Interviewer: The target is a glyoxalase from Marinibactrum halimedae: MFNQEETIEMRLKAVPILRVMDVPTTKEFYGDFLGCQVDWEHYYEEGAPVYMQMSRNEFVVQLSENNRYREGSIIFVGVEGIEELHGELSQKHNLRQPPTISLTPWNTKQMEIFDPFGNLLRFNESVS

The starting design is a 64-residue minibinder: KRILFKFNLNGGKEVELSLTREEMKKLLREEGFSEEEIARYFAGEPTPEIIEKIREKLIELAKQ

Co-folded model of the target and the binder:
């Protein structure tokens, strides 16, 4: 007899924390350009560094102005519909022009975008 | 000095709350955080766990 209540699998969820330098630029890139919503913002006082979360669908990032965080993080973002995403971003060319989608040696489509703070978002979709 | 917390409710409405340090301590105690955890909150960056607990509590209060 199988007892499923005795077999509980561990679940892990990772949310990256990216270093950013100012709130308006962060909201312009992740919000206006990438289409994320602001989930929450926290300040220990007016004018203090922000700690915030932004998300779009399953894409969730936390963003901090605290200088303790390492700059230049690289985030791999698996995409279903990378051409639709590219088309959406291209319509916002007055904000930023996305790069063309390239084909990798591993039969994936890829579009790499740096945020204004040196973080790299590597959008990738399997061709299969 | 007042701690500022902004978050969005379903439907896109932004809520902004401003709490004194004593008000925040009271809230964290009510949510079951130890005095050591509360002291770390004020000595460093908030953890995502604390932020989410605060958000959940404030959303719950807004529905009463």
């Amino acid at each position: 007899m199988f007892n499923q209540e005795e077999t509980i699998e561990m679940r892990l969820k990772a949310v990256p924390i990216l270093r950013v330098m100012d709130v308006p630029t962060t909201k312009e890139f992740y919000g206006d350009f990438l289409g994320c919503q602001v989930d929450w913002e926290h300040y220990y006082e007016e004018g203090a560094p922000v700690y915030m979360q932004m998300s779009r669908n399953e894409f969730v990032v936390q963003l901090s102005e605290n200088n303790r965080y390492r700059e230049g993080s690289i985030i791999f973002v698996g995409v279903e519909g990378i051409e639709e995403l590219h088309g959406e971003l291209s319509q916002k060319h007055n904000l930023r022009q996305p790069p063309t989608i390239s084909l990798t040696p591993w039969n994936t489509k890829q579009m790499e975008i740096f945020d204004p703070f040196g973080n790299l978002l590597r959008f990738n979709e399997s061709v299969s | 000095k007042r701690i500022l917390f902004k978050f969005n409710l379903n439907g896109g409405k932004e809520v902004e709350l401003s709490l004194t340090r004593e008000e925040m301590k009271k809230l964290l105690r009510e949510e079951g955080f130890s005095e050591e955890e509360i002291a770390r909150y004020f000595a460093g960056e908030p953890t995502p766990e604390i932020i989410e607990k605060i958000r959940e509590k404030l959303i719950e209060l807004a529905k009463q």

Where do they meet?

Designer: The binder's first strand pairs with the target strand around D39 to Y43, while its helices and a loop cover target W40, H42, Y44 and Y51. All structures and binding changes here are computed by a model, not measured. Each trial mutates the parent, the best binder so far.

Interviewer: What does E14S+Y41R do?

Designer: Binder E14 sits near the like-charged target E41. Binder Y41, on the second helix, rests against target H42 and Y44, hydrogen-bonding to H42 and, through its backbone, to Y44. The variant is far less likely to bind, by the model. No reliable complex emerges, and neither mutation can be singled out.

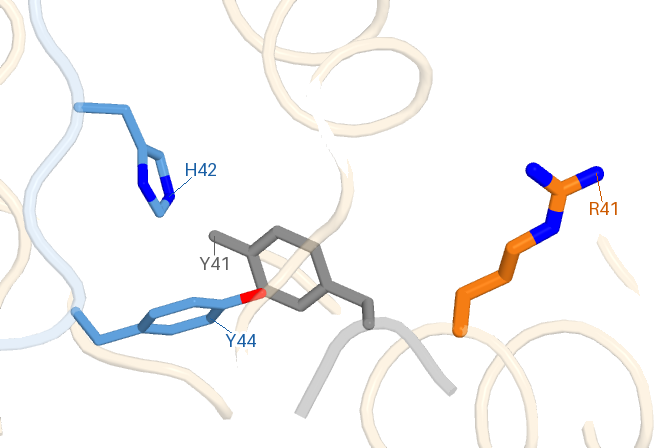
Y41R overlaid on the parent's pose by target H42 and Y44, with the old side chain gray, the new orange and target residues blue. Dashes in these pictures mark polar contacts in a single prediction; the text goes by what most predictions agree on, which may be fewer bonds.

Interviewer: And I3G+G44E?

Designer: Binder I3, in the first strand, leans on target H42 and Y44; loop residue G44 offers Y44 a backbone hydrogen bond. The predicted effect is negative. G3 only grazes target E46, and although the new glutamate meets Y44, binder Y41 loses that contact. The target's rings are probably less well covered.

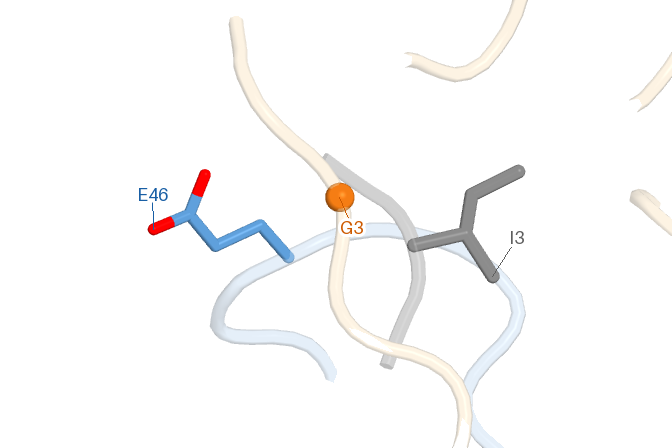
I3G near target E46, with the old binder overlaid on the new pose.

Interviewer: What about F7P+Y41N?

Designer: Binder F7 lies against target W40, and Y41 against H42 and Y44. The pair is expected to hurt badly, leaving the pose uncertain. Proline suits strands poorly and asparagine lacks a ring, so either could be responsible.

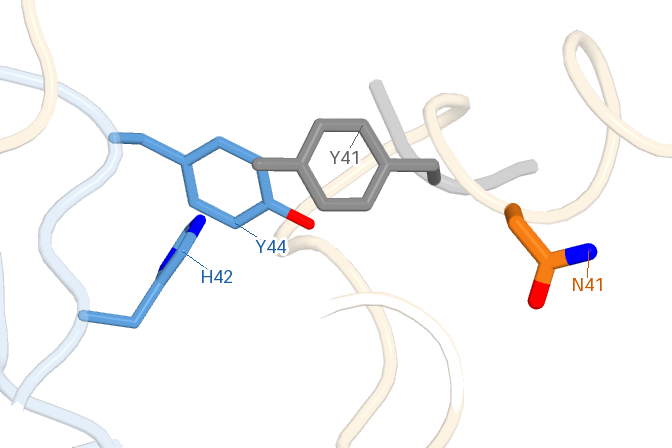
Y41N overlaid on the parent's pose, with target H42 and Y44.

Interviewer: Y41F by itself?

Designer: This removes only the hydroxyl from the ring touching target H42 and Y44. It underperforms heavily in silico, with no dependable pose. I infer that the hydrogen bond to H42 matters and a ring alone is insufficient.

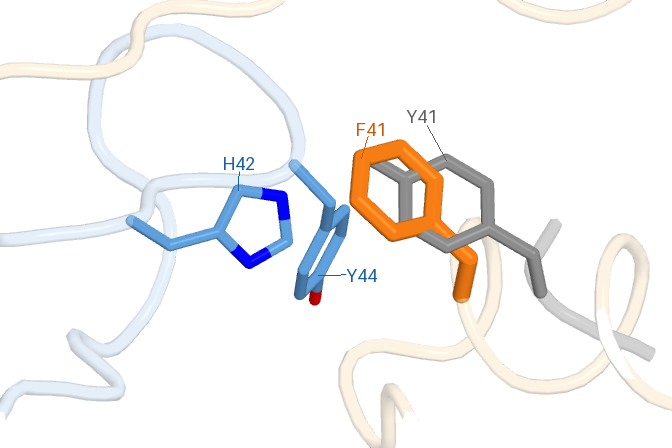
Y41F beside target H42 and Y44.

Interviewer: And Y41K?

Designer: Lysine replaces the same tyrosine over target H42 and Y44, and binding is predicted to be much weaker. The model cannot place the binder convincingly. A flexible amine apparently cannot replace a hydroxyl held on a rigid ring.

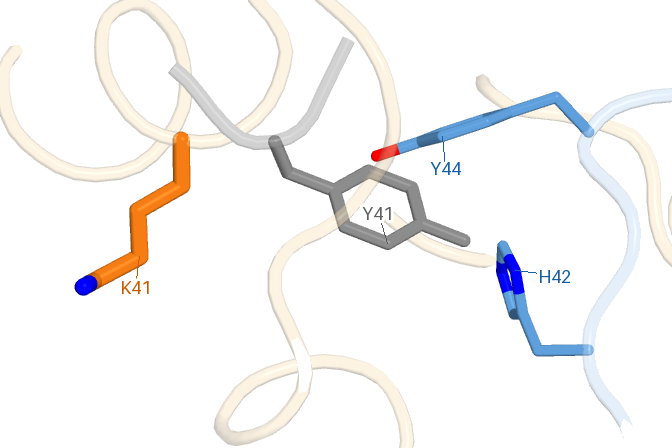
Y41K overlaid on the parent's pose, near target H42 and Y44.

Interviewer: What happens with P46H+R55K?

Designer: Binder P46, in the loop, touches target H42, Y44 and Y51; R55, on the third helix, skims D39 and W40. This variant is predicted to bind more tightly and becomes the parent. H46 finds no lasting partner and K55 just brushes W40, but binder T47 now contacts H42 and hydrogen-bonds to Y44, while P48 reaches W40. That rearrangement may outweigh losses elsewhere, including binder N8's backbone bond to target D39.

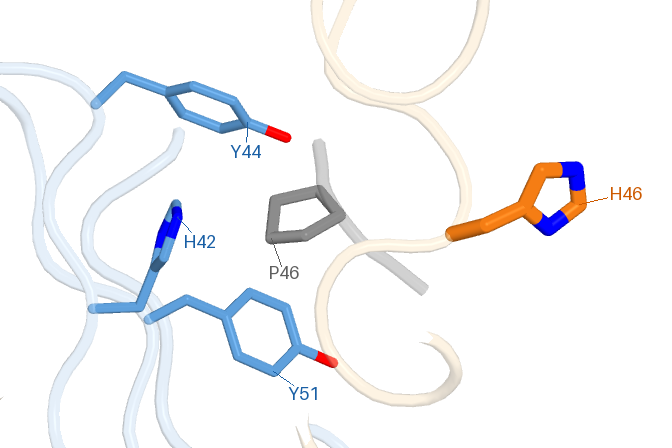
P46H with target H42, Y44 and Y51.

Interviewer: How does F5Y fare?

Designer: Binder F5, in the first strand, sits against target H42. The predicted effect is strongly negative. Y5 touches both W40 and H42, but binder T47 loses H42, and P48 and E52 lose W40. The added hydroxyl may crowd its neighbors away.

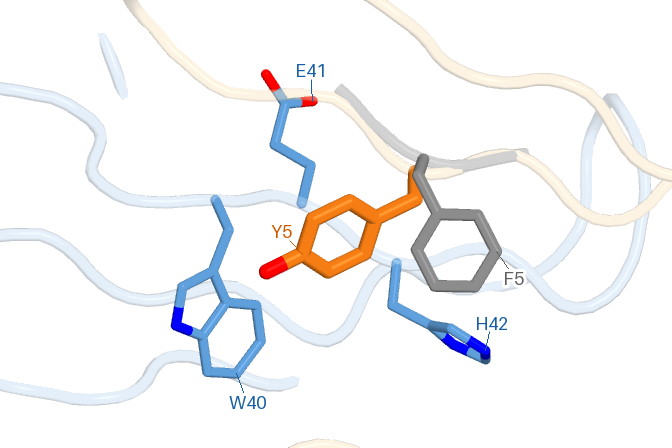
F5Y alongside target W40, E41 and H42.

Interviewer: K6D+E52R?

Designer: Binder K6 pairs backbones with target E41 and lies against it; E52, on the third helix, hydrogen-bonds to W40. By the model, binding becomes much less likely, and no trustworthy pose remains. Aspartate may repel E41, or arginine may spoil the W40 bond.

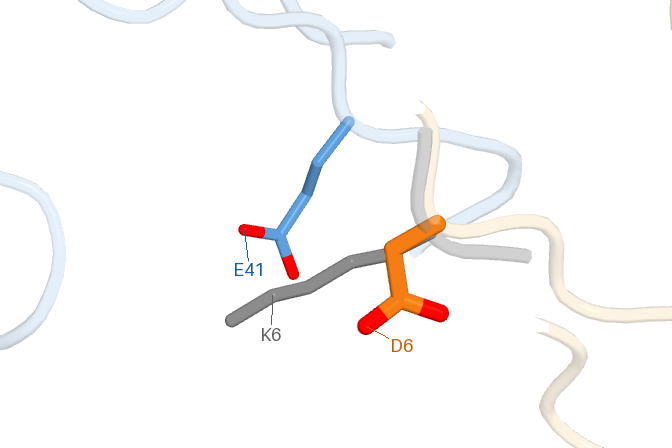
K6D next to target E41.

Interviewer: What about G44T+T47M?

Designer: In the binder's loop, G44 lightly touches target Y44 and R68, while T47 contacts H42 and bonds to Y44. The variant underperforms in silico. T44 only grazes Y44, M47 holds nothing consistently, and binder P48 leaves target W40 and Q62. Those losses seem to outweigh gains such as binder H46 bonding to target S64.

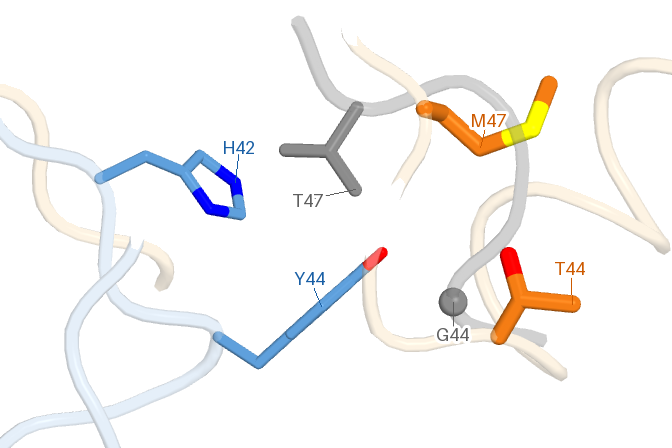
G44T+T47M near target H42 and Y44.

Interviewer: And I59E?

Designer: Binder I59, on the third helix, has no regular partner on the target. The mutation is expected to help and is carried forward. E59 has no partner either, but binder N8 regains its bond to target D39, binder E45's backbone bonds to target Y44, and H46 meets target Y51. Binder E14 also moves clear of target E41, though I3 and T47 lose H42. Any benefit looks indirect.

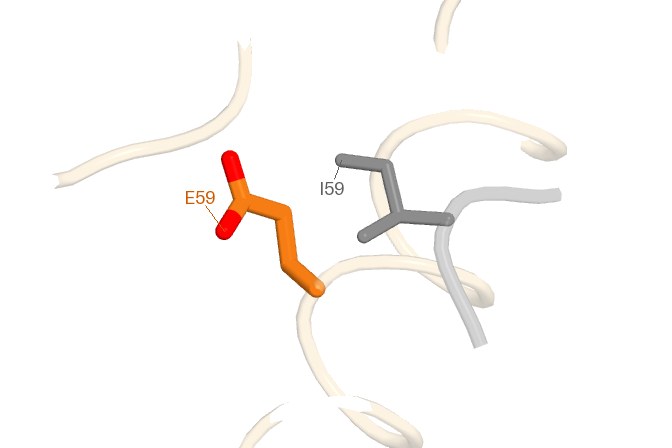
I59E, with the old binder overlaid on the new pose and no target residue close enough to draw.

Interviewer: What does K6F+F7W do?

Designer: These binder strand residues contact target E41 and W40, respectively. Predicted binding is far weaker, without a credible pose. Losing the positive charge near E41 or adding bulk against W40 could each explain it.

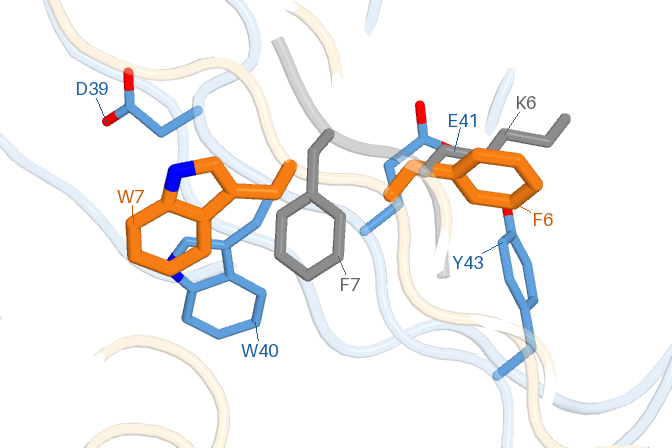
K6F+F7W facing target D39, W40, E41 and Y43.

Interviewer: And L4Y+F5M?

Designer: Binder L4 pairs backbones with target Y43 and rests against it; F5 touches H42. The predicted effect is about neutral, so the parent stays. Both replacements keep those contacts. Backbone pairing can survive a side-chain swap, and flexible, nonpolar methionine may fit where tyrosine's hydroxyl does not.

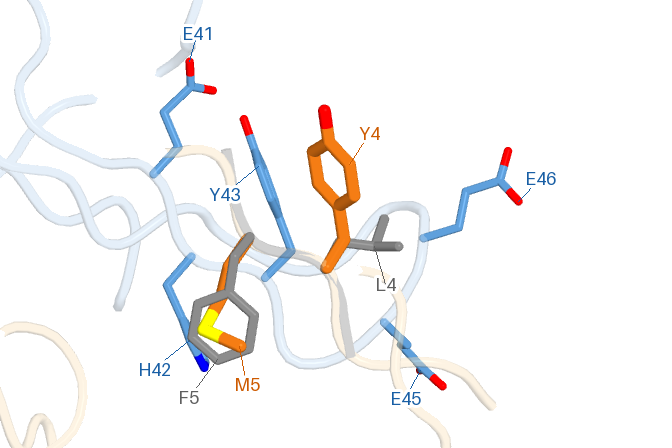
L4Y+F5M with target E41, H42, Y43, E45 and E46.

Interviewer: Y41D+E52Q?

Designer: Binder Y41 engages target H42 and Y44, and E52 bonds to W40. The variant falls far behind the parent in silico. D41 keeps no persistent contact and Q52 merely brushes W40. Aspartate is probably too short and ringless for this spot, though both mutations may contribute.

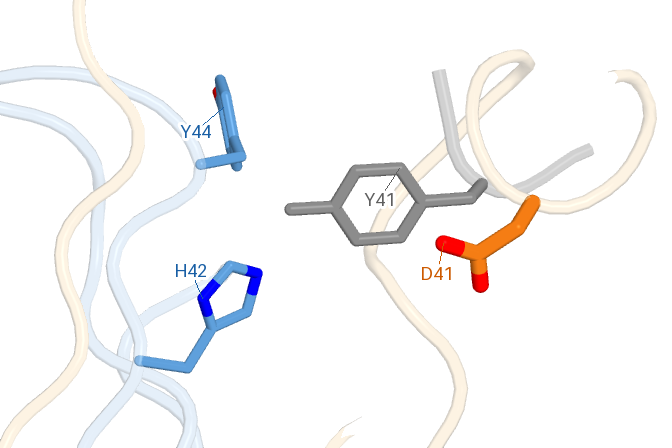
Y41D by target H42 and Y44.

Interviewer: What about E14S alone?

Designer: In this parent, binder E14, on the second strand, makes no sustained target contact. Predicted binding is essentially unchanged. Serine also stays clear, and binder G44 gains a backbone bond to target R68. There is presumably little repulsion left to relieve.

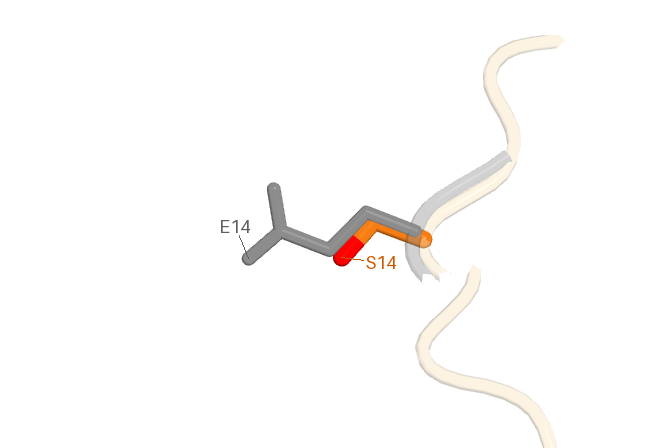
E14S, with no target residue near enough to show.

Interviewer: And E37R+T47D?

Designer: Binder E37, on the second helix, has no stable target partner, and T47 now only skims target Y51. The pair outperforms the parent in silico and replaces it. R37 stays clear and D47 still skims Y51, while binder I3 regains target H42 and G44's backbone bonds to R68. The mutated residues' own contacts don't explain the gain.

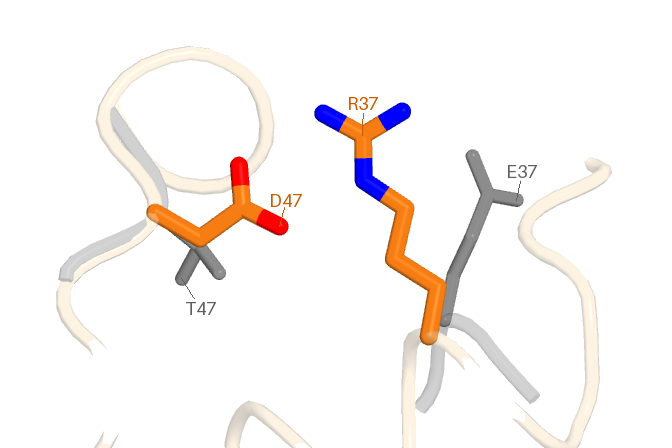
E37R+T47D, with no target residue within drawing range.

Interviewer: How about L4F+F7P?

Designer: Binder L4 pairs with target Y43 and also touches target E45 and E46; F7 meets W40. The variant is much less likely to bind, by the model, and has no settled pose. I suspect proline distorts the pairing strand, since position 4 accepts a ring in L4Y+F5M, but neither mutation is isolated.

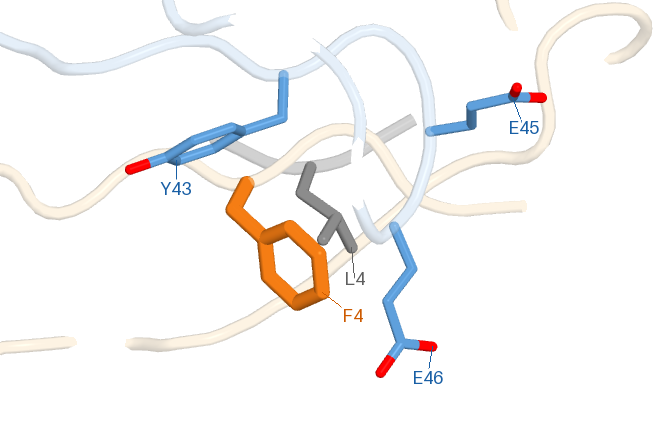
L4F near target Y43, E45 and E46.

Interviewer: And Y41R on its own?

Designer: Binder Y41 still contacts and hydrogen-bonds to target H42 and Y44. The mutation is expected to hurt severely. Arginine touches both and keeps the H42 bond, but its backbone bond to Y44 is gone, as are binder E45's bond to Y44 and I3's contact with H42. Despite new bonds elsewhere, the site seems to need tyrosine's shape as well as its hydrogen bonding.

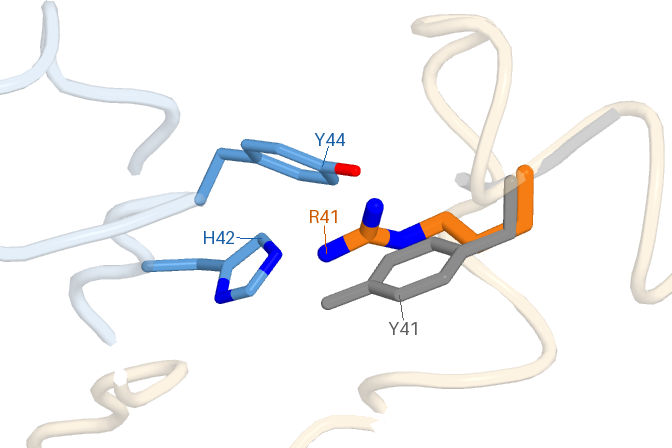
Y41R against target H42 and Y44.

Interviewer: Which design comes out best?

Designer: The one carrying E37R+P46H+T47D+R55K+I59E, predicted to bind far more tightly than the start, with a confidently modelled interface: KRILFKFNLNGGKEVELSLTREEMKKLLREEGFSEERIARYFAGEHDPEIIEKIKEKLEELAKQ

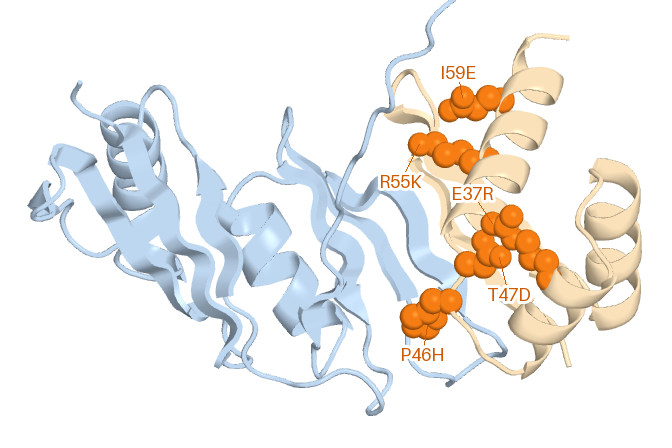
The whole final complex, target pale blue and binder pale orange, with side chains changed from the start as orange spheres.

Interviewer: What does this target want from a binder?

Designer: The predictions favor a strand whose positions 4, 6 and 8 pair with target Y43, E41 and D39, with nonpolar side chains at 3, 5 and 7 covering target Y44, H42 and W40. They favor tyrosine at binder 41 over every alternative tried. The best design also keeps K6 beside target E41, P48 and I51 against target W40 and Y51, and E52 bonded to W40, while H46 reaches target Y51, S64 and Y69. The gains appear indirect, through changes in the binder's loop and flanking helices.

The predictions argue against replacing Y41 or putting tyrosine at 5. More tentatively, since these come in pairs, they disfavor proline or glycine in the pairing strand, losing K6 or E52, and larger residues at 44.